# Reading an Interface: A Minibinder on a Zinc Finger Protein

The surface this binder covers is strongly basic. Arginines and a few lysines line the target's helices, broken up by small greasy patches and exposed tyrosines. The target is Gastrula zinc finger protein XlCGF57.1-like, from Obtectomera, and the sequence shown may be one domain of it. The binder is a 94-residue minibinder built from six helices.

Target sequence: MKNFADTHNGPSSALAEEESNVGEDKRGRKLKENVSDRQLRRRRRANNQLPEESEKRIAKTMMRRNAITLLESSTAWAFRWFHGTFYCSYCEERFADIDPLRDHVLKNHINEQPTKKIFTKLRENNMVKIDIGDLQCRICNCYIDSVDSLKDHLVSFHKKTFFLDYSDGVLPFKLQMNSFYCQKCFEHFDTFTKVNEHMNSHYQNYICEECGKAFVSKSRFRRHVQSHEIGTFPCSDCKEIFNTRVARLCHRMKVHRKGIRYTCPRCPEVFTHYYSRAKHLVDEHGQQKIDYDCPVCGKTYETASKRAAHFRMTHTNVERKYRCSQCNYSFVTKGKLQRHSMTHMRKLDQ

Starting binder: GISLEDLQEMSPEELAEALEDMDDEDLEELLANTGDLVAILEFFADAFAMYPDESDDMMEILLFMMEYLVDNFPDDEDVMQMIGHVLDTFLPGQ

Predicted complex (target, then binder):
Amino acid sequence: MKNFADTHNGPSSALAEEESNVGEDKRGRKLKENVSDRQLRRRRRANNQLPEESEKRIAKTMMRRNAITLLESSTAWAFRWFHGTFYCSYCEERFADIDPLRDHVLKNHINEQPTKKIFTKLRENNMVKIDIGDLQCRICNCYIDSVDSLKDHLVSFHKKTFFLDYSDGVLPFKLQMNSFYCQKCFEHFDTFTKVNEHMNSHYQNYICEECGKAFVSKSRFRRHVQSHEIGTFPCSDCKEIFNTRVARLCHRMKVHRKGIRYTCPRCPEVFTHYYSRAKHLVDEHGQQKIDYDCPVCGKTYETASKRAAHFRMTHTNVERKYRCSQCNYSFVTKGKLQRHSMTHMRKLDQ
Amino acid sequence: GISLEDLQEMSPEELAEALEDMDDEDLEELLANTGDLVAILEFFADAFAMYPDESDDMMEILLFMMEYLVDNFPDDEDVMQMIGHVLDTFLPGQ
């Protein structure tokens, strides 16, 4: 198909959106008197990011189609790993060891067609773990050494189609006891935990084994994993060691920054509370007051803390008006319902 | 890249998706490109307080930003006072 003369030069819709949003932001904080031309231009640029988000959804769909083709056409089978435990992707039963998991899958699921169920428990990585330890083509029963060889075989001899601009959506493993090789670079590991972390790093898919959160960035992943450590956060300025990063930072501010002091930049006044300083700047120095609006009900608060407290007390049980027609879920906003509904439009692809 | 104004226009789901793609260099660029470091700190502190489903991600980013600012901008008293406010108001019990 060669008719992609689509240029993403559509400024008129972005202009209309920015005009409707003048005077308030998503957090309900009113922009007093003046929305600058700079803010309007920035809002227009933010709206131009929508095609990139659509591309991420398309990529996810194509990856899942590639994964289904591999699983349908071969003896590979899906599994999950979470908190040091294996899970069957077909029924969610838990296993401590590889051999019982394999026996369970072979006994109970060997003829089961892959469905969207294998994707429903994927944490933020969208990648399906598969075992290729005894990999065969189901169409002709030939033995295959790798996922790449399987793809070449299926295309060449069985006319299967893969979306080659996208990954296969699979993380291949040869499951065995106490000896694992990365199926991408063939580095050796002595535990599944190590080979799984390593394999995910080839795809910028860093998963915390403690809580299951996934990260695209290795830097953020390492920082996040440190948050689970207790008693290992030393102060860089003294000999104190803290149980949490927050406690270390609070100590640094109180001890090494001479406490938390709220000072006026225009007079010698000192305050014990941040909002007392803010009020002083308005009352005594003519600084512009910032109002904080609730994004749900529009009530105005003099501090962000009071708005947040109101929101938690009043709107944590907000009526979910926007009901999905295809399942039991309901949502607070139309936008949330729309984003959720997109998962049903891809139902046949899973 | 992405600016504070861009983030302020996002829904909680959009914000969570955008933050998943941001690494430490992206956060440093955000801090370098804004003229109002107090506003950025206030934004993430407010998001942490208002949207508990995304609070872990926002807390990690908030901690990274506060530590970065203490290390690199220790003489900016308005920023240091905002950090103190965040610690006292949004992260109590330290």

In the starting model, acidic binder residues face the arginines: D24 pairs with the target's R223, E67 with R245 and R248, and D71 with R252. Greasy binder residues fill the gaps, with M50 against the target's A308 and F311, and L87 against L249, C250 and M253.

Structures and verdicts alike are computed, not measured: each verdict rests on how a structure prediction model scores the interface, not on an assay.

## M22E and P74W

What happens when M22, in the loop before helix 3, becomes E, and P74, in the loop between helices 5 and 6, becomes W? The pair ranks about the same, so the starting binder remains the best design so far. M22 only grazes the target's S217 and R220, and E22 holds no steady contact. W74 keeps the backbone hydrogen bond to the target's R257 and adds packing on H256 and R257. Elsewhere, Q94 loses its contact with the target's C250. The extra aromatic surface may simply be offset by such losses.

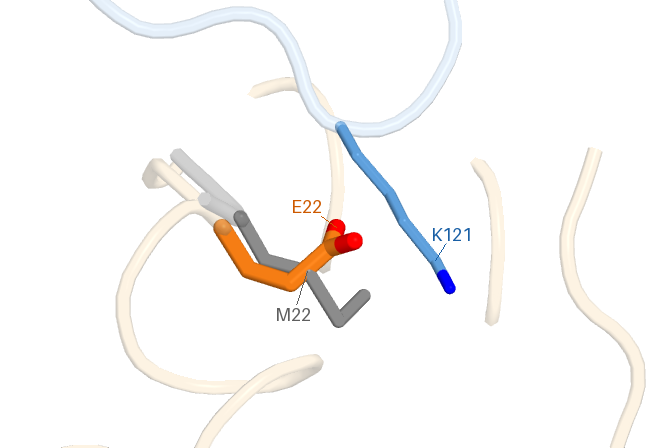
M22E with the old side chain in gray, the new one in orange and the target's K121 in blue, the old binder laid onto the new pose. Here and below, any dashes link polar atoms that lie close in one sampled model; the description keeps to bonds found in a majority of the models.

## V70L

Does a slightly larger greasy side chain at position 70, in helix 5, change the ranking? Hardly: V70L is predicted to bind about equally well and is not carried forward. V70 lightly touches the target's L249, R252 and M253, while L70 settles against R252, M253 and R257. Q94 again loses the target's C250. The gain in size is small, which may be why little changes.

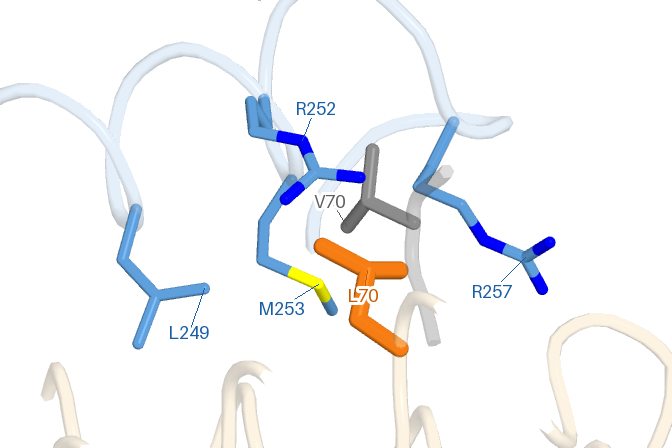
V70L beside the target's L249, R252, M253 and R257.

## D23E

Position 23 sits in the loop just before helix 3. What does lengthening its acid, with the charge unchanged, do? D23E is expected to enhance affinity and becomes the best design so far. D23 merely brushes the target's S217. E23 hydrogen-bonds to S217 and S219 and to the backbone of K218 and S219. Nearby, the backbone of M22 gains a hydrogen bond to S217, although E77 gives up its salt bridge with the target's R257. The longer side chain probably reaches partners that D23 cannot.

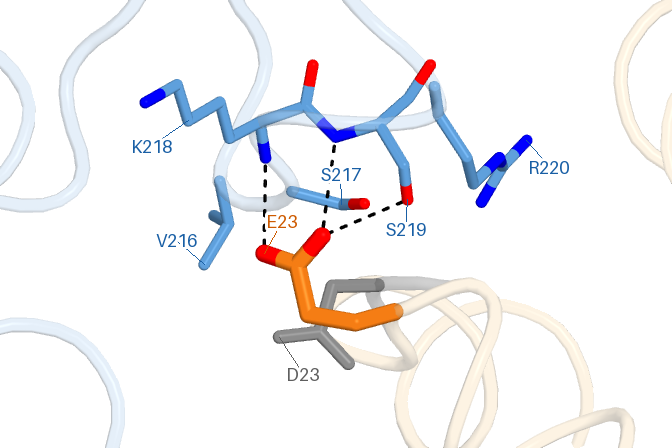
D23E beside the target's V216, S217, K218, S219 and R220.

## A49L

Can a bigger greasy residue at position 49, in helix 4, add useful contact? The result is a near tie, and the best design so far stays as it is. The backbone hydrogen bond from position 49 to the target's R312 survives, and L49 also packs against A308. Yet Q81 loses its packing on the target's R277, and L91 loses V246. These losses may cancel the added greasy contact.

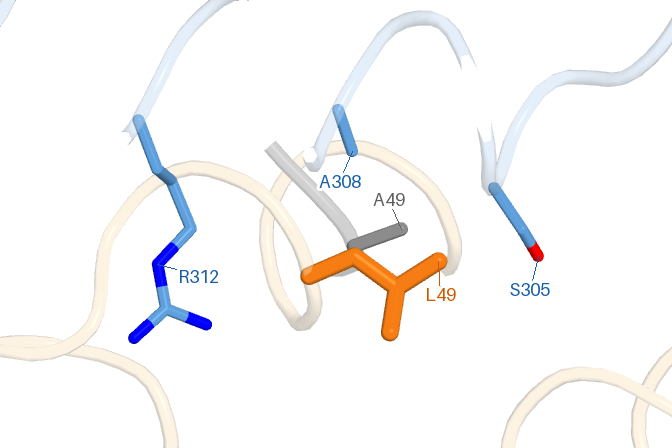
A49L beside the target's S305, A308 and R312.

## A18G, E20L, E23F and D24E

What if four neighbors change at once, A18 and E20 in helix 2, E23 in the loop and D24 at the start of helix 3? This combination ranks far worse and is dropped. G18 loses a light touch on the target's R38 and R42. L20 gives up a salt bridge with the target's R41, and F23 trades E23's hydrogen bonds for packing on N125, K218 and S219. E24 swaps its salt bridge with the target's R223 for one with R222, and leaves S219. Losing two acids on a basic surface likely hurts, though the shares of the four changes cannot be separated.

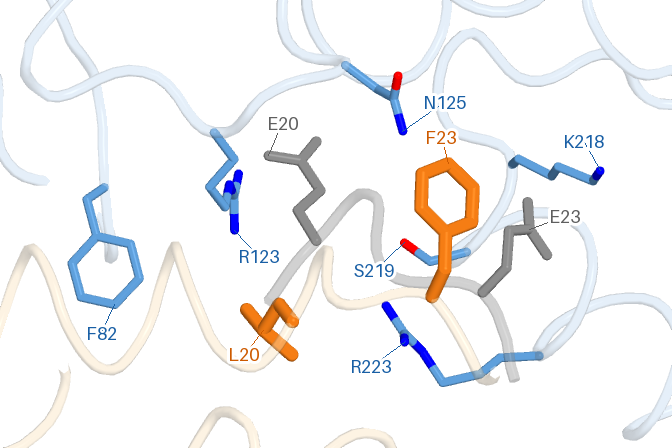
E20L and E23F beside the target's F82, R123, N125, K218, S219 and R223, the old binder laid onto the new pose.

## E20K and D24E

Suppose E20 takes the opposite charge while D24 becomes a longer acid. How does the pair fare? It is predicted to bind far worse, and neither change is kept. K20 loses the salt bridge with the target's R41, leaving a backbone hydrogen bond to R220. E24 keeps its salt bridge with the target's R223 but loses its contacts with S219. A positive side chain among arginines is probably repelled, but the round does not show which change costs more.

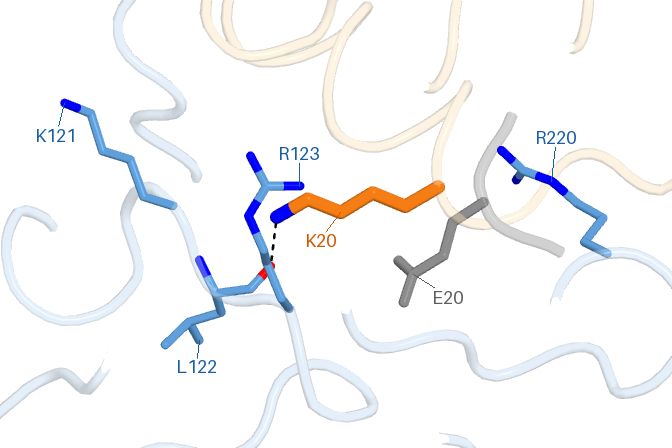
E20K beside the target's K121, L122, R123 and R220, the old binder laid onto the new pose.

## E60I

E60 lies in helix 5. Can a greasy side chain take its place? E60I is expected to reduce affinity, so E60 stays. The acid forms salt bridges with three target arginines, R220, R223 and R245, whereas I60 only packs against R223. With a single change made, the lost charge is the likeliest reason.

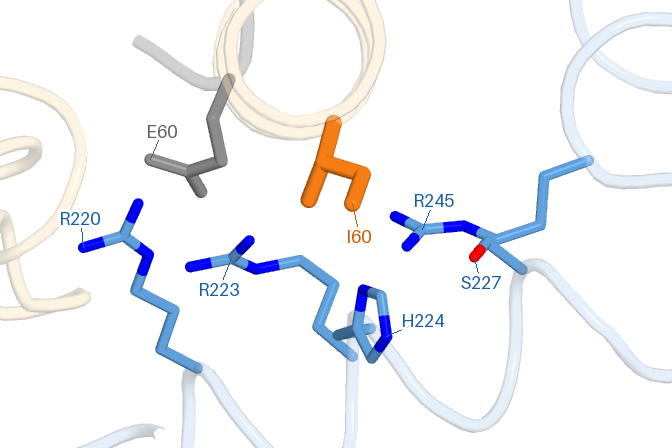
E60I beside the target's R220, R223, H224, S227 and R245.

## D21F, M50F, M66W and D88F

What do four larger aromatics do, spread across the loop before helix 3 (D21), helix 4 (M50), helix 5 (M66) and helix 6 (D88)? The design ranks far worse and is set aside. Before the changes, D21 pairs with the target's R38, M50 packs against P295, A308 and F311, M66 meets L249, and D88 hydrogen-bonds to Y262. Afterward the model cannot place the binder reliably, so there are no new contacts to explain the drop.

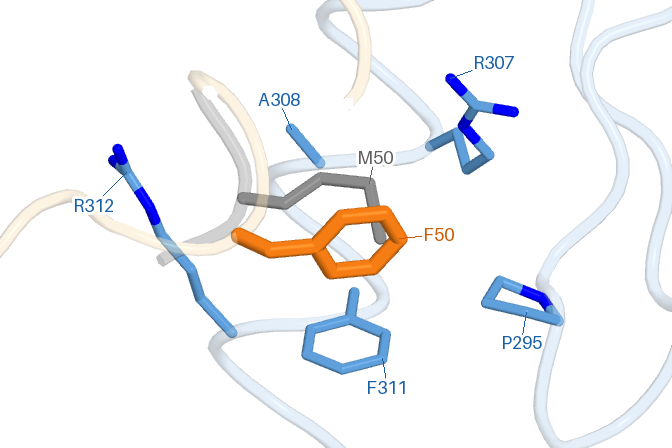
M50F beside the target's P295, R307, A308, F311 and R312, the variant laid onto the earlier design's pose.

## V70Y, Q81M, G84K and F90W

Here V70 in helix 5 changes along with Q81, G84 and F90 in helix 6. Do the four together help? They rank better, and all are carried into the new best design so far. Y70 packs against the target's L249, R252, M253 and R257 and hydrogen-bonds to the backbone of R252. M81 keeps its packing on the target's Y262, T263 and R277 but gives up hydrogen bonds. K84 now rests on the target's I260 and Y262, and W90 extends from A304 to S305 and A308. Broader side-chain contact plausibly outweighs the lost polar bonds, but no single change can claim the credit.

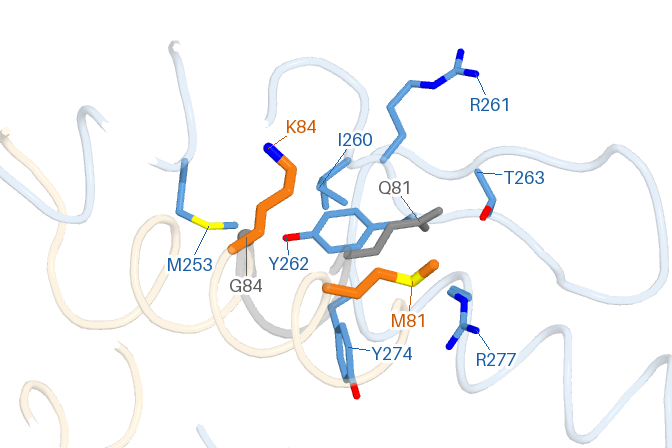
Q81M and G84K beside the target's M253, I260, R261, Y262, T263, Y274 and R277.

## H85L

H85, in helix 6, faces two target tyrosines. Is greasy bulk enough there? H85L is predicted to bind worse, and H85 is retained. Both side chains pack against the target's Y274 and Y275, but only H85 also hydrogen-bonds to Y275. Losing that polar partner may account for the drop, along with losses elsewhere, such as E42's packing on the target's Y292.

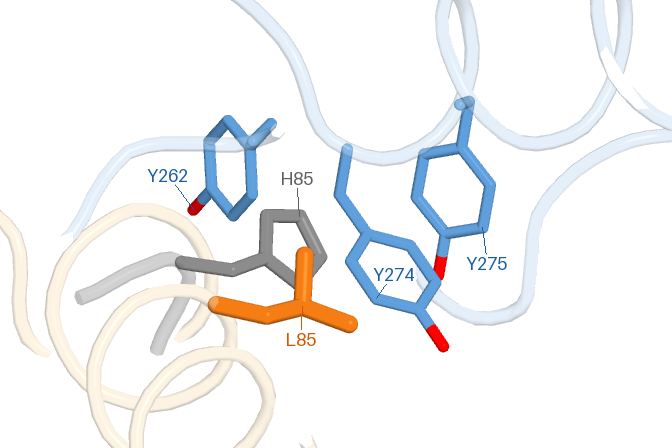
H85L beside the target's Y262, Y274 and Y275.

## E17Y, E23P, A39M and D46L

Three acids, E17 in helix 2, E23 in the loop and D46 in helix 4, give way to uncharged residues, while A39 in helix 4 becomes M. What follows? The set ranks worse and is not adopted. Y17 loses the salt bridge with the target's R45, P23 only skims S217 and S219, and L46 swaps a salt bridge with R307 for faint contact. Position 39 touches nothing steadily either way. The missing charge is a reasonable suspect, shared among the three sites.

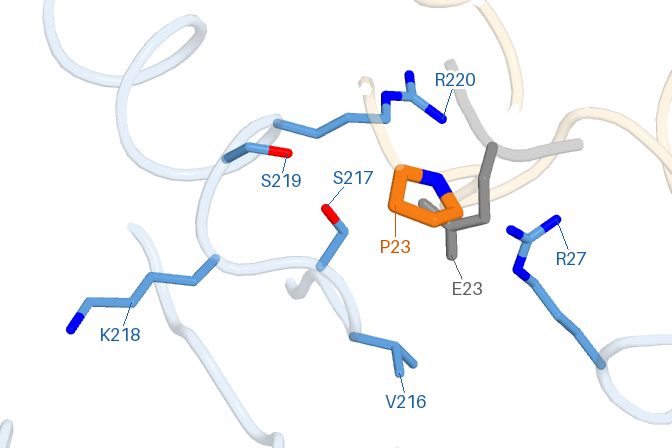
E23P beside the target's R27, V216, S217, K218, S219 and R220.

## E60L and F64Y

Both positions lie in helix 5, one turn apart. What happens when E60 turns greasy and F64 gains a hydroxyl? The pair is expected to reduce affinity, and the best design so far is unchanged. L60 loses all three arginine salt bridges and just grazes the target's R223 and H224. Y64 leaves its packing on R223 for a light touch on R245. The lost acid probably matters, as E60I also suggests, but F64Y's part is unknown.

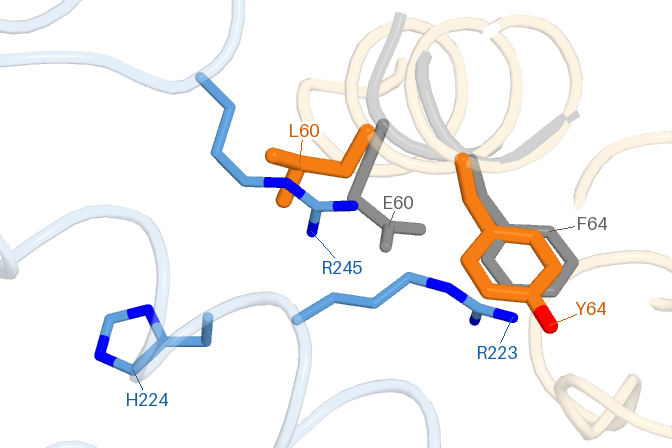
E60L and F64Y beside the target's R223, H224 and R245, the old binder laid onto the new pose.

## S3T and D46E

S3 sits in the loop at the binder's start, and D46 in helix 4. Does a small swap at each matter? Together they rank better, giving a new best design so far. Neither S3 nor T3 has a steady target contact. E46 keeps D46's salt bridge with the target's R307 and adds packing on A304 and A308. The longer acid is the likelier contributor, though the two changes are never tested apart.

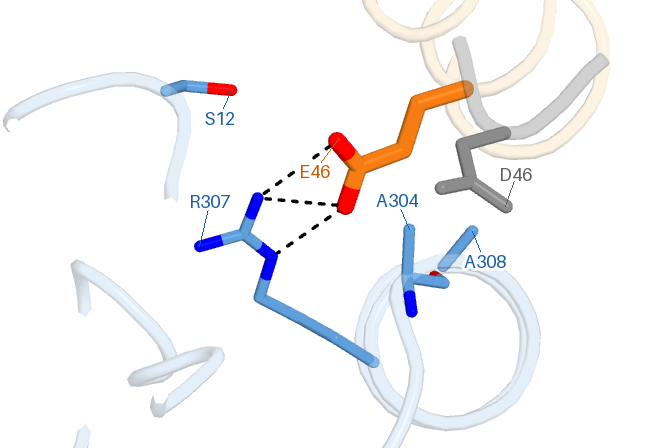
D46E beside the target's S12, A304, R307 and A308.

## L27F, M50Q, E67N and K84F

This round alters L27 in helix 3, M50 in helix 4, E67 in helix 5 and K84 in helix 6. How does the mixture rank? Far worse, so nothing is kept. F27 makes only glancing contact, as L27 does. Q50 still packs against the target's A308 and F311, and F84 against I260 and Y262. N67, however, loses salt bridges with the target's R245 and R248, gaining a hydrogen bond to R252. That lost charge may weigh heavily, but the changes come as a group.

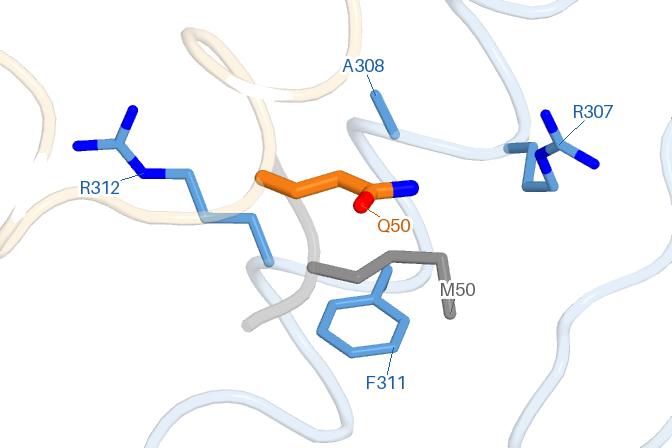
M50Q beside the target's R307, A308, F311 and R312.

## N33R

Finally, what does a positive charge do at position 33, in helix 3? N33R ranks about the same and is not carried forward. N33 lightly touches the target's K26, and R33 has no steady contact. A site so loosely engaged probably has little influence.

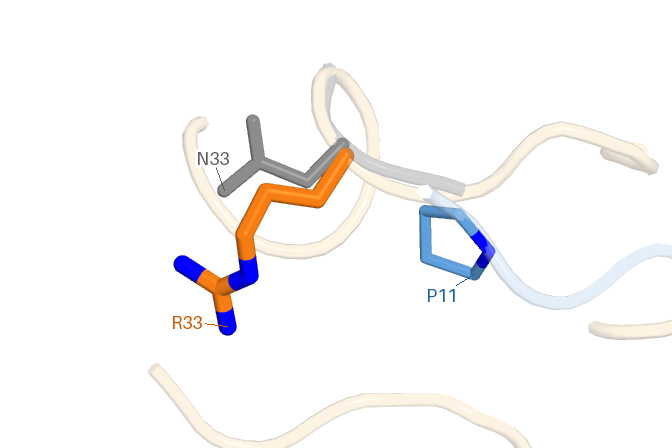
N33R beside the target's P11, the old binder laid onto the new pose.

## The overall best design

The best design overall is the one reached with S3T and D46E, which also carries D23E, V70Y, Q81M, G84K and F90W. It ranks far better than the starting binder, and its modelled interface is confident.

Final binder: GITLEDLQEMSPEELAEALEDMEDEDLEELLANTGDLVAILEFFAEAFAMYPDESDDMMEILLFMMEYLYDNFPDDEDVMMMIKHVLDTWLPGQ

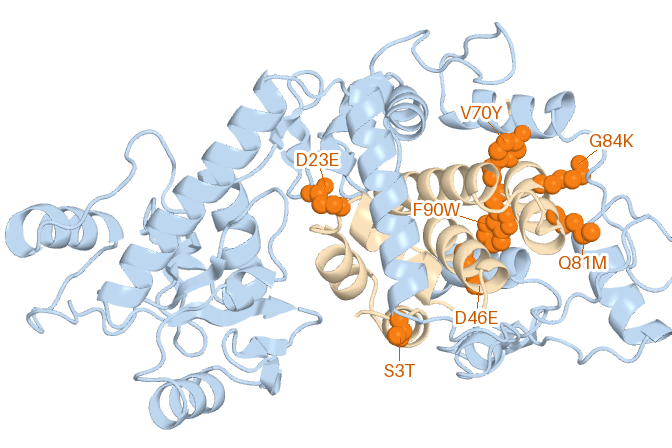
The whole final complex, with the target in pale blue, the binder in pale orange and the side chains that differ from the start as orange spheres.

## What this target wants from a binder

The predictions favor acids facing the target's arginines. E60 has the firmest support, since I alone ranks worse and L ranks worse alongside F64Y. E23 is also well supported: it beats D on its own, while F and P appear only in losing groups. At 46, a long acid looks best, and at 67 an acid seems worth keeping, but both hints come from grouped changes. So does the warning against greasy or positive residues at 20.

Between the charges, the predictions favor broad side chains. Y70, M81, K84 and W90 succeed as a set, whereas L70 alone makes little difference. H85 suits the tyrosines better than L does. M50 is best left alone, since F and Q there both sit in far worse groups. The main thing to avoid is trading an arginine-facing acid for grease; extra bulk at 49 or a new charge at 33 is predicted to gain little.